# Side-chain choices for a minibinder against acylphosphatase

This site on acylphosphatase posed a mixed chemical problem. It consisted largely of β-strands, with backbone groups available for hydrogen bonding and aromatic side chains scattered among charged and small polar ones. A binder had to cover that surface while compensating the polar groups it took out of water.

All structures and binding effects described here were computed, and none was measured.

Target sequence: MKKLRLEAFIYGIVQGVGFRYFVLTNARKLGITGYVENVWDGSVHVIAEGEKENLEKLVEYLKRGPRSARVDKVTYTLSEYKGEFTDFEVY

Starting 90-residue minibinder: QPLTPNDHALAMLEDLAERDERGPGGFKVLVVDLKGNESPALRAVVEAANALSEAREAGSPEVERRRREFLAALAVFKAQVERERRERAQ

The predicted pose of the binder on its target:
């Protein structure tokens, strides 16, 4: 079981539509740690650590978003696990 | 002036380039443009970054060539982003 670190930016109509709580809920179901935050430019930013397969599932959730959102673009990296987080937070 | 997805992509790619110089790392860069507005320069740098990552994971003798190709593609994309920033500032 390989653990990795995900960093993602999500663009579109993604703030004020429950996106961060959508991410929190799915991350916790998948045993993923990290955080999600709104960025001043209107995007959503995610840092996530966990098993590779679960991070890939999270990315599929990010591409879709909650029902109220419109996801136009997702840019992300998968990189070396750092073990930085013990829970998943919303900022 | 608002940041664009290309501004964020550039920042992520520059960070990866810096980390690549300081140590090994298997990394993967994906860009998903659900509206079909993909920049050819962005596509080129992402492909080069992923090829470099694959070469490093495989222990390929081509790692240094792939690194140079990635940095060259990054320079092209950076120039595009900087041009776009100047145009927005006018």
């Amino acid at each position: 079981m390989k653990k990795l670190r995900l960093e993602a930016f999500i663009y579109g109509i993604v703030q004020g539509v429950g996106f961060r709580y959508f991410v929190l809920t799915n991350a916790r179901k998948l045993g993923i740690t990290g955080y999600v935050e709104n960025v001043w430019d209107g995007s959503v930013h995610v840092i996530a650590e966990g098993e590779k397969e679960n991070l890939e599932k999270l990315v599929e959730y990010l591409k879709r978003g909650p029902r109220s959102a419109r996801v136009d673009k997702v840019t992300y990296t998968l990189s070396e696990y750092k073990g930085e987080f013990t829970d998943f937070e919303v900022y | 002036q608002p940041l664009t997805p290309n501004d964020h992509a550039l920042a992520m790619l520059e960070d990866l380039a810096e980390r690549d110089e300081r140590g090994p790392g298997g990394f993967k860069v994906l860009v998903v443009d659900l509206k079909g507005n993909e920049s050819p320069a962005l596509r080129a740098v992402v492909e080069a970054a992923n090829a470099l990552s694959e070469a490093r994971e495989a222990g390929s003798p081509e790692v240094e060539r792939r690194r140079r190709e990635f940095l060259a593609a990054l320079a092209v994309f950076k120039a595009q982003v900087e041009r776009e920033r100047r145009e927005r500032a006018q």

The binder laid its first helix across the target's sheet and paired its first strand with the target strand running through Val74, Tyr76 and Leu78. Each design was made from, and compared with, the incumbent, meaning the best design up to that point. All mutations refer to the binder.

## 1. H8F

His8, in the first helix, packed against target Phe9 and Tyr11 and hydrogen-bonded to target Asp41. With H8F, the design ranked worse than the start and was set aside. No reliable pose emerged, so the reason is uncertain, although phenylalanine cannot supply histidine's hydrogen bond.

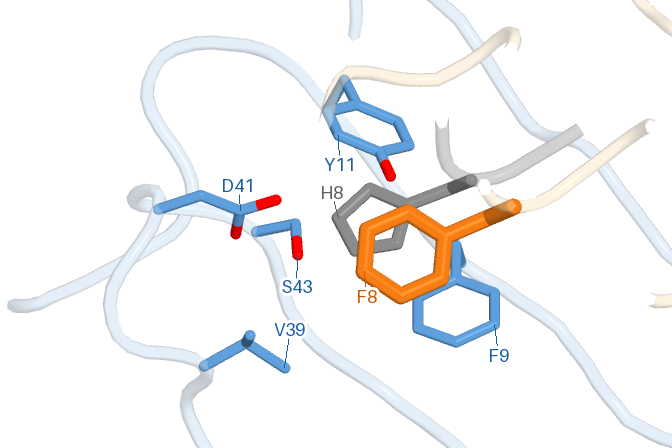
H8F near target Phe9, Tyr11 and Asp41, with the old side chain gray, the new one orange and target residues blue. Each close-up shows one of several predicted models, with close polar atoms joined by dashes; only those that persist from model to model count as bonds in the text.

## 2. A11R and L30A

Helix residue Ala11 had no consistent contact, while strand residue Leu30 met target Tyr76 through both packing and a backbone hydrogen bond. Predicted affinity increased greatly, making this the incumbent.

Arg11 formed a salt bridge with target Glu7, although binder Asp15 now lay near that same acid. Ala30 kept both interactions with Tyr76. The new charge pair, the smaller strand residue or both could have accounted for the gain.

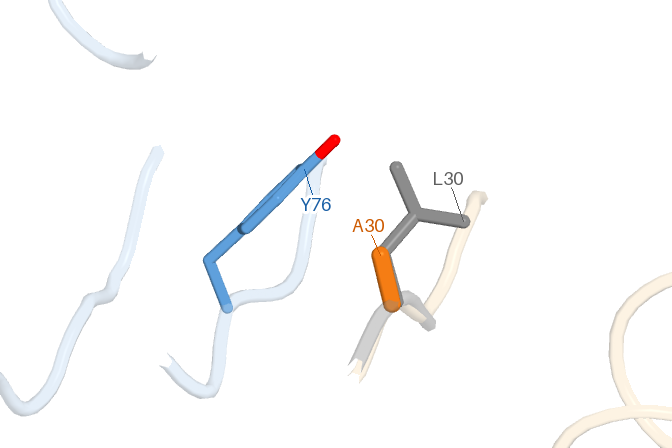
L30A beside target Tyr76.

## 3. L3P

Leu3, in the N-terminal loop, only grazed target Trp40 and Asp41 in the incumbent. The modelled interface improved with L3P, which was carried forward. Pro3 rested against Trp40, probably helped by proline's restricted backbone and its good fit to aromatic faces.

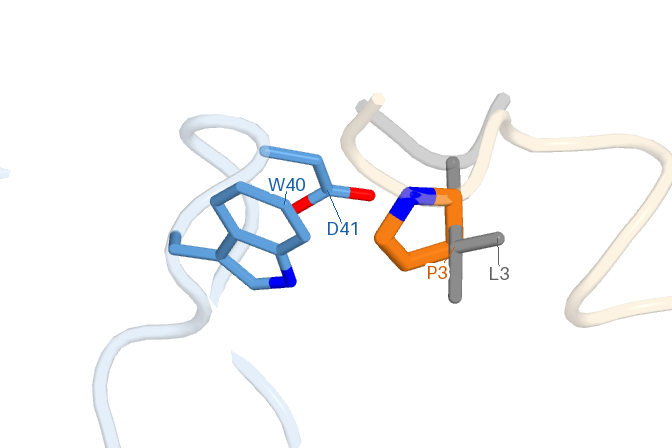
L3P beside target Trp40 and Asp41.

## 4. R19L and V29I

Helix residue Arg19 hydrogen-bonded to target Ser79 but sat near the positive target Lys82. On the strand, Val29 touched target Thr77. This pair ranked better, and both mutations were kept.

Leu19 only brushed target Ser79 and Glu80, and Ile29 stayed on Thr77. Binder Arg22 gained a salt bridge with Glu80, while binder Val31 left target Thr75. Less repulsion, the new bridge and fuller packing were all plausible contributors.

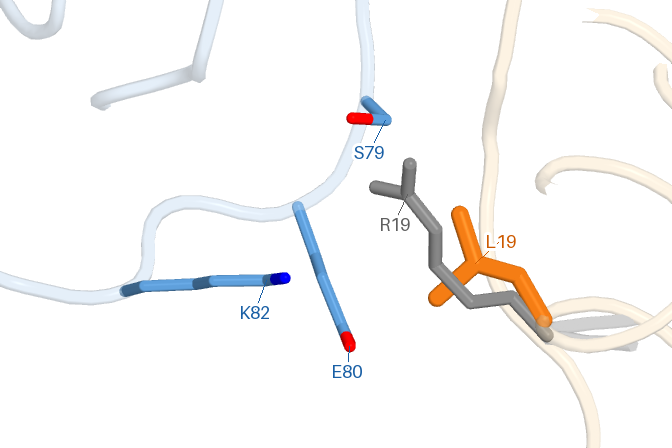
R19L near target Ser79, Glu80 and Lys82.

## 5. L19A and K28T

Leu19 lay at the fringe of target Ser79 and Glu80, and strand residue Lys28 both backbone-paired with and packed against target Leu78. Predicted affinity decreased, so the incumbent stayed.

Thr28 kept the backbone bond without the packing, Ala19 had no steady partner, and binder Arg22 lost its bridge. Shortening either side chain may have loosened this end of the interface.

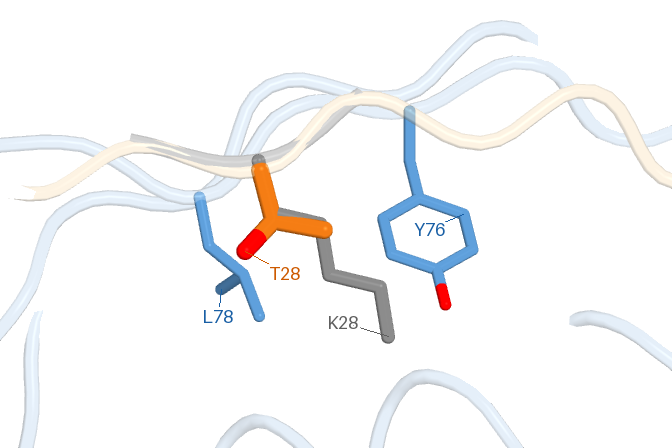
K28T near target Tyr76 and Leu78.

## 6. V32F and D33N

On the strand, Val32 touched target Lys63 and backbone-paired with target Val74, while Asp33 lay against target Lys73. The modelled interface deteriorated sharply, and the pair was dropped.

Phe32 retained valine's contacts, but Asn33 scarcely reached target Asp72 and Lys73. Binder Val31 picked up target Lys73 and Thr75, and the Arg22 bridge disappeared. Removing a negative charge beside a lysine was a plausible cost, though this design alone could not separate the mutations.

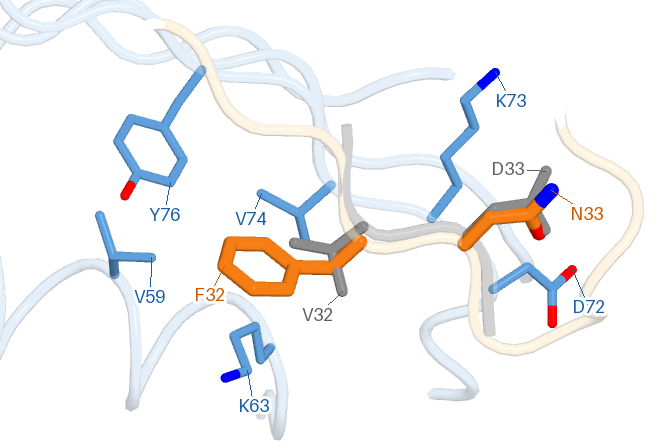
V32F and D33N near target Lys63, Asp72, Lys73 and Val74.

## 7. K28I and K35P

Lys28 paired with and packed against target Leu78, and loop residue Lys35 touched target Asp72 near target Arg70. The design ranked far worse than the incumbent, which remained in place.

Both new residues made only marginal contact. The pose shifted, with binder Ile29 leaving target Thr77 and taking over the backbone bond to Leu78. This suggested a disturbed strand register, for which either mutation could have been responsible.

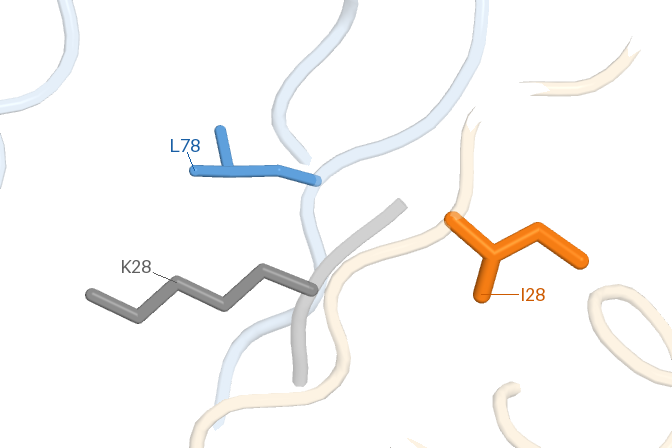
K28I beside target Leu78, with the earlier binder overlaid on the new pose.

## 8. P2F and I29K

Loop residue Pro2 sat against target Trp40 and Asp41, and Ile29 against target Thr77. A large decrease in predicted affinity followed, and neither mutation was kept.

Phe2 held only Trp40. The strand pairing rearranged, with binder Gly26, Lys29 and Val31 bonding to the backbones of target Glu80, Leu78 and Tyr76, respectively. Lysine may have been poorly tolerated in isoleucine's packed position, though P2F could also have contributed.

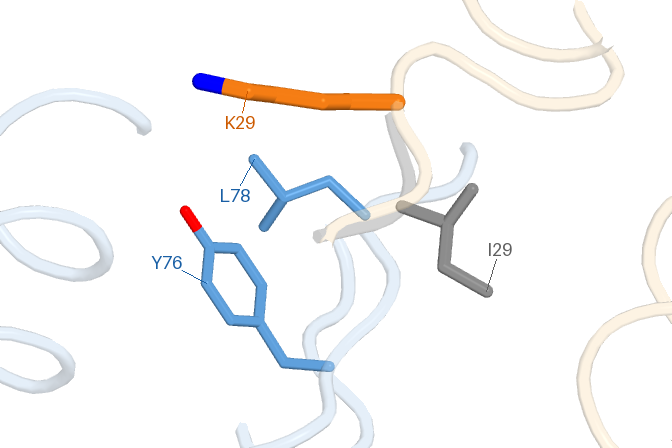
I29K near target Tyr76 and Leu78, with the earlier binder overlaid on the new pose.

## 9. F27L and L42F

Loop residue Phe27 rested on target Ser79, while Leu42, in the second helix, skimmed target Lys73. The result ranked worse and was discarded.

Leu27 still touched Ser79, Phe42 grazed target Thr75, and binder Glu38 gained a salt bridge with Lys73. However, binder Met12 lost target Tyr76 and Arg22 lost its bridge, which perhaps outweighed that gain.

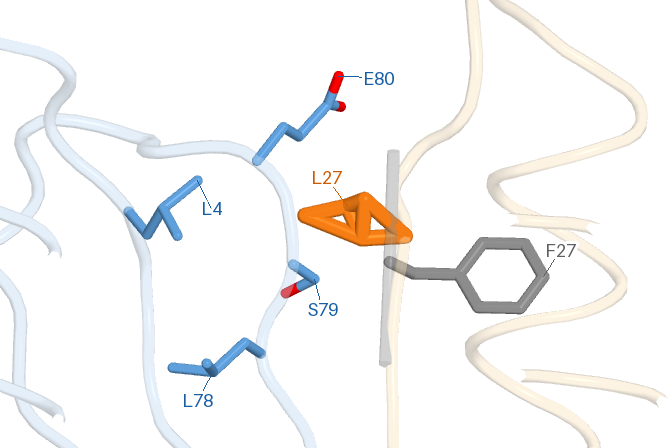
F27L near target Leu78, Ser79 and Glu80.

## 10. H8M and I29Y

His8 engaged target Phe9, Tyr11 and Asp41, while Ile29 covered target Thr77. Predicted affinity decreased steeply, leaving the incumbent unchanged. The binder could not be placed with confidence, so contacts offered no explanation. Losing histidine's hydrogen bond and crowding the strand with tyrosine were both possibilities.

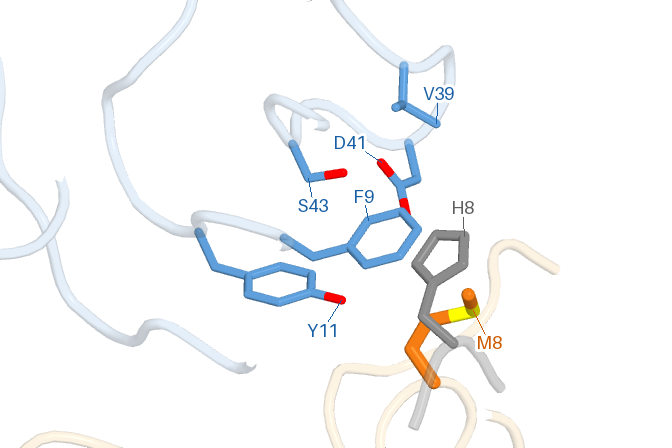
H8M near target Phe9, Tyr11 and Asp41.

## 11. I29H

Here Ile29, the strand's contact with target Thr77, was mutated alone. The modelled interface deteriorated greatly, and isoleucine stayed.

His29 still touched Thr77, but binder Met12, Arg22 and Lys28 lost their respective contacts with target Tyr76, Glu80 and Leu78. A nonpolar, β-branched residue such as valine or isoleucine probably supported the strand and its neighbours better.

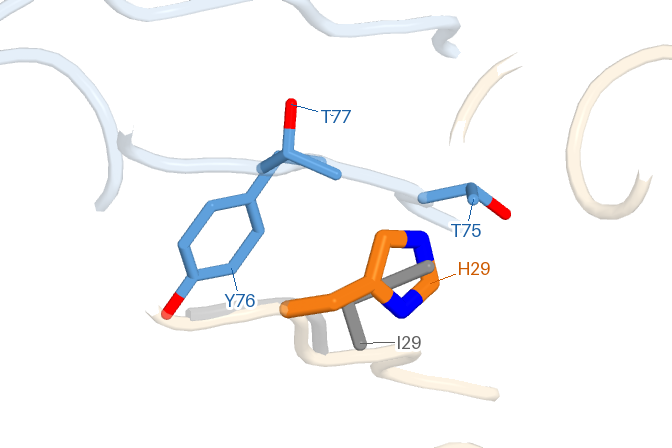
I29H near target Thr75, Tyr76 and Thr77.

## 12. D15N and L16E

In the first helix, Asp15 sat near the like-charged target Glu7, and Leu16 packed against target Thr77. This combination ranked far worse and went no further.

Neither new residue held a steady contact, binder Met12 lost target Thr75 and Tyr76, and the Arg22 bridge broke. Putting a charge at a nonpolar contact likely overwhelmed any benefit from neutralizing Asp15, but neither mutation was tested alone.

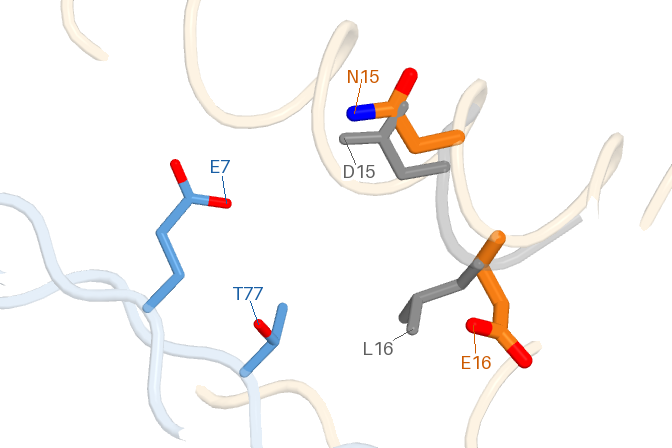
D15N and L16E near target Glu7 and Thr77.

## 13. D33G

Strand residue Asp33 leaned on target Lys73. Removing its side chain caused a large decrease in predicted affinity, so aspartate was retained.

Gly33 hardly touched target Asp72 and Lys73, and binder Lys35 lost its packing with Asp72. Together with the design containing D33N, this suggested that the carboxylate mattered, although glycine's flexibility could have added to the cost.

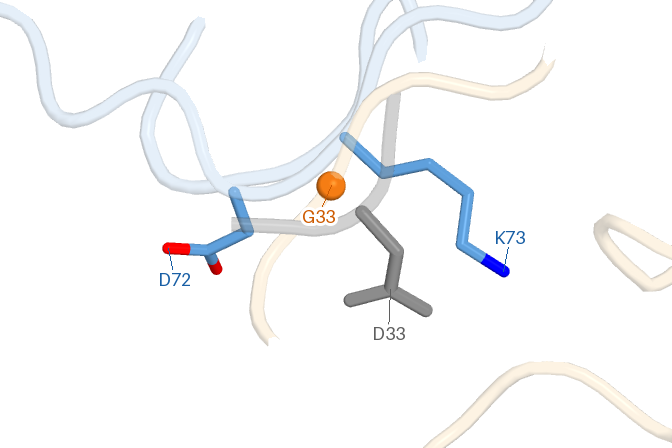
D33G beside target Asp72 and Lys73.

## 14. P24V and L34F

Both positions lay in loops. Pro24 had no regular partner, whereas Leu34 packed against target Val71 and Asp72 and backbone-paired with the latter. The modelled interface improved, and this design became the incumbent.

Phe34 kept those contacts and also reached target Lys63, which binder Val32 gave up. Val24 merely brushed target Glu80. An aromatic ring against lysine's hydrocarbon chain seemed the likelier source of the gain, without excluding an effect of P24V.

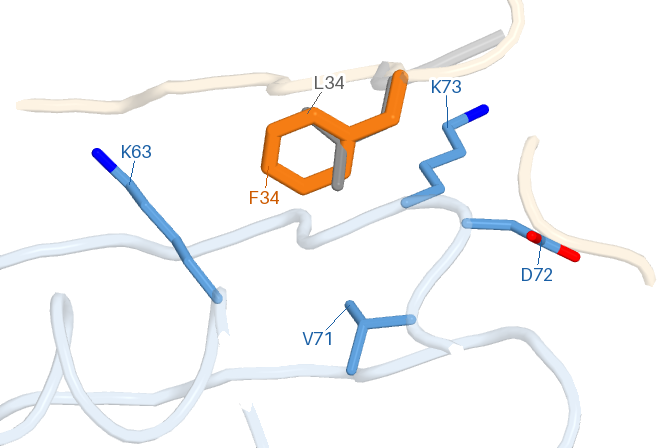
L34F near target Lys63, Val71 and Asp72.

## 15. V32F

Val32 now made only its backbone bond to target Val74. With V32F alone, the ranking was essentially unchanged, and the incumbent stood.

Phe32 kept that bond and touched target Lys63, while binder Lys28 gained a hydrogen bond to target Tyr76, all without evident benefit. This tolerance pointed toward D33N as the liability in design 6, although the background had since changed.

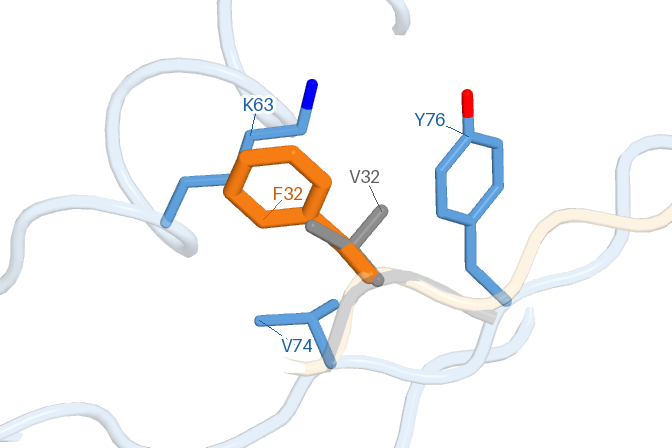
V32F near target Lys63, Val74 and Tyr76.

## 16. M12A and K35D

Helix residue Met12 spanned target Glu7, Phe9, Thr75, Tyr76 and Thr77, and Lys35 now formed a salt bridge with target Asp72. The design ranked far worse and was not kept.

Ala12 barely reached Thr77, binder Leu16 lost that same partner, and Asp35 put a negative charge beside Asp72. Lost central packing and new repulsion probably both hurt.

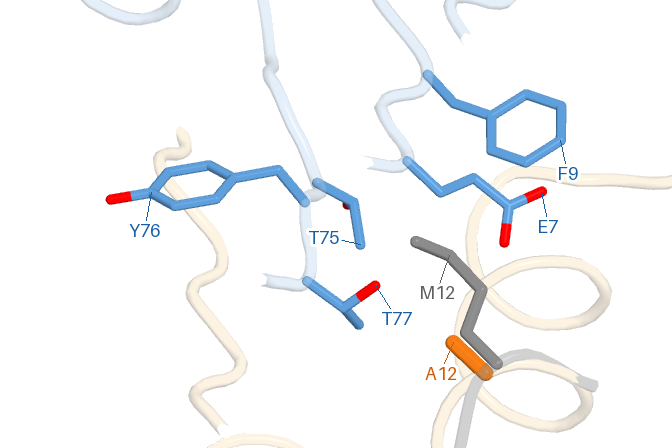
M12A near target Glu7, Phe9, Thr75, Tyr76 and Thr77.

## 17. L19A and A30L

Leu19 lightly touched target Ser79 and Glu80, while Ala30 packed against and backbone-paired with target Tyr76. The modelled interface deteriorated severely, so the incumbent held.

Ala19 had no lasting contact and Leu30 kept both interactions, leaving the size of the loss unexplained by contacts. Read alongside design 2, it suggested a preference for alanine at position 30, but L19A had also appeared in the poorer design 5.

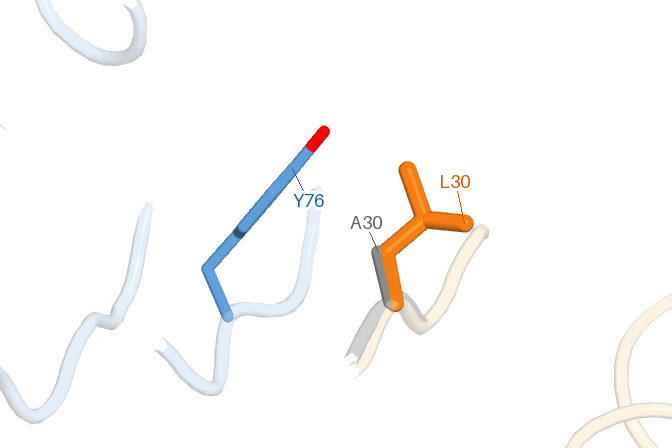
A30L beside target Tyr76.

## What the predictions favored

Design 14 was the best overall. It carried L3P, A11R, R19L, P24V, V29I, L30A and L34F, ranked far better than the start, and had a confidently predicted interface.

Final sequence: QPPTPNDHALRMLEDLAELDERGVGGFKIAVVDFKGNESPALRAVVEAANALSEAREAGSPEVERRRREFLAALAVFKAQVERERRERAQ

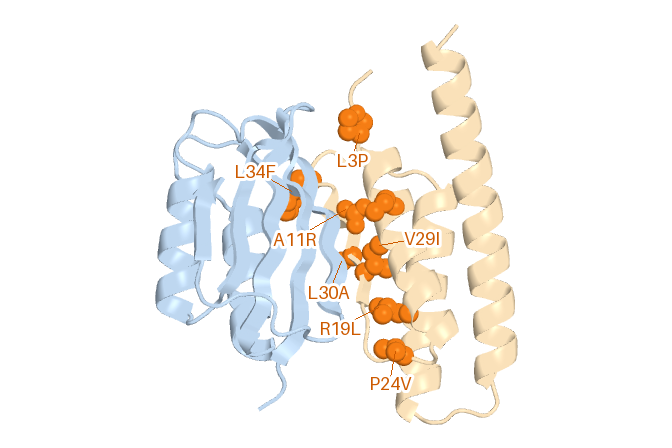
The final complex, with the target pale blue, the binder pale orange and side chains that differ from the start shown as orange spheres.

The predictions favored backbone pairing from binder positions 28, 30, 32 and 34 to target Leu78, Tyr76, Val74 and Asp72. Along that stretch of the binder, the clearest preferences were for a branched nonpolar residue at 29 and aspartate at 33, while 32 accepted valine or phenylalanine. Paired mutations gave more tentative support to lysines at 28 and 35, alanine at 30 and phenylalanines at 27 and 34.

Across the sheet, the favored binder placed Pro3 on target Trp40, the hydrogen-bonding His8 by target Asp41, and nonpolar Met12 and Leu16 around target Thr77. Its Arg11 and Arg22 complemented target Glu7 and Glu80.

The models argued against polar or charged replacements at binder position 29, phenylalanine at 8 and loss of the acid at 33. Less directly, they also disfavored truncating Met12, placing acids at 16 or 35, and mutations that shifted the strand register.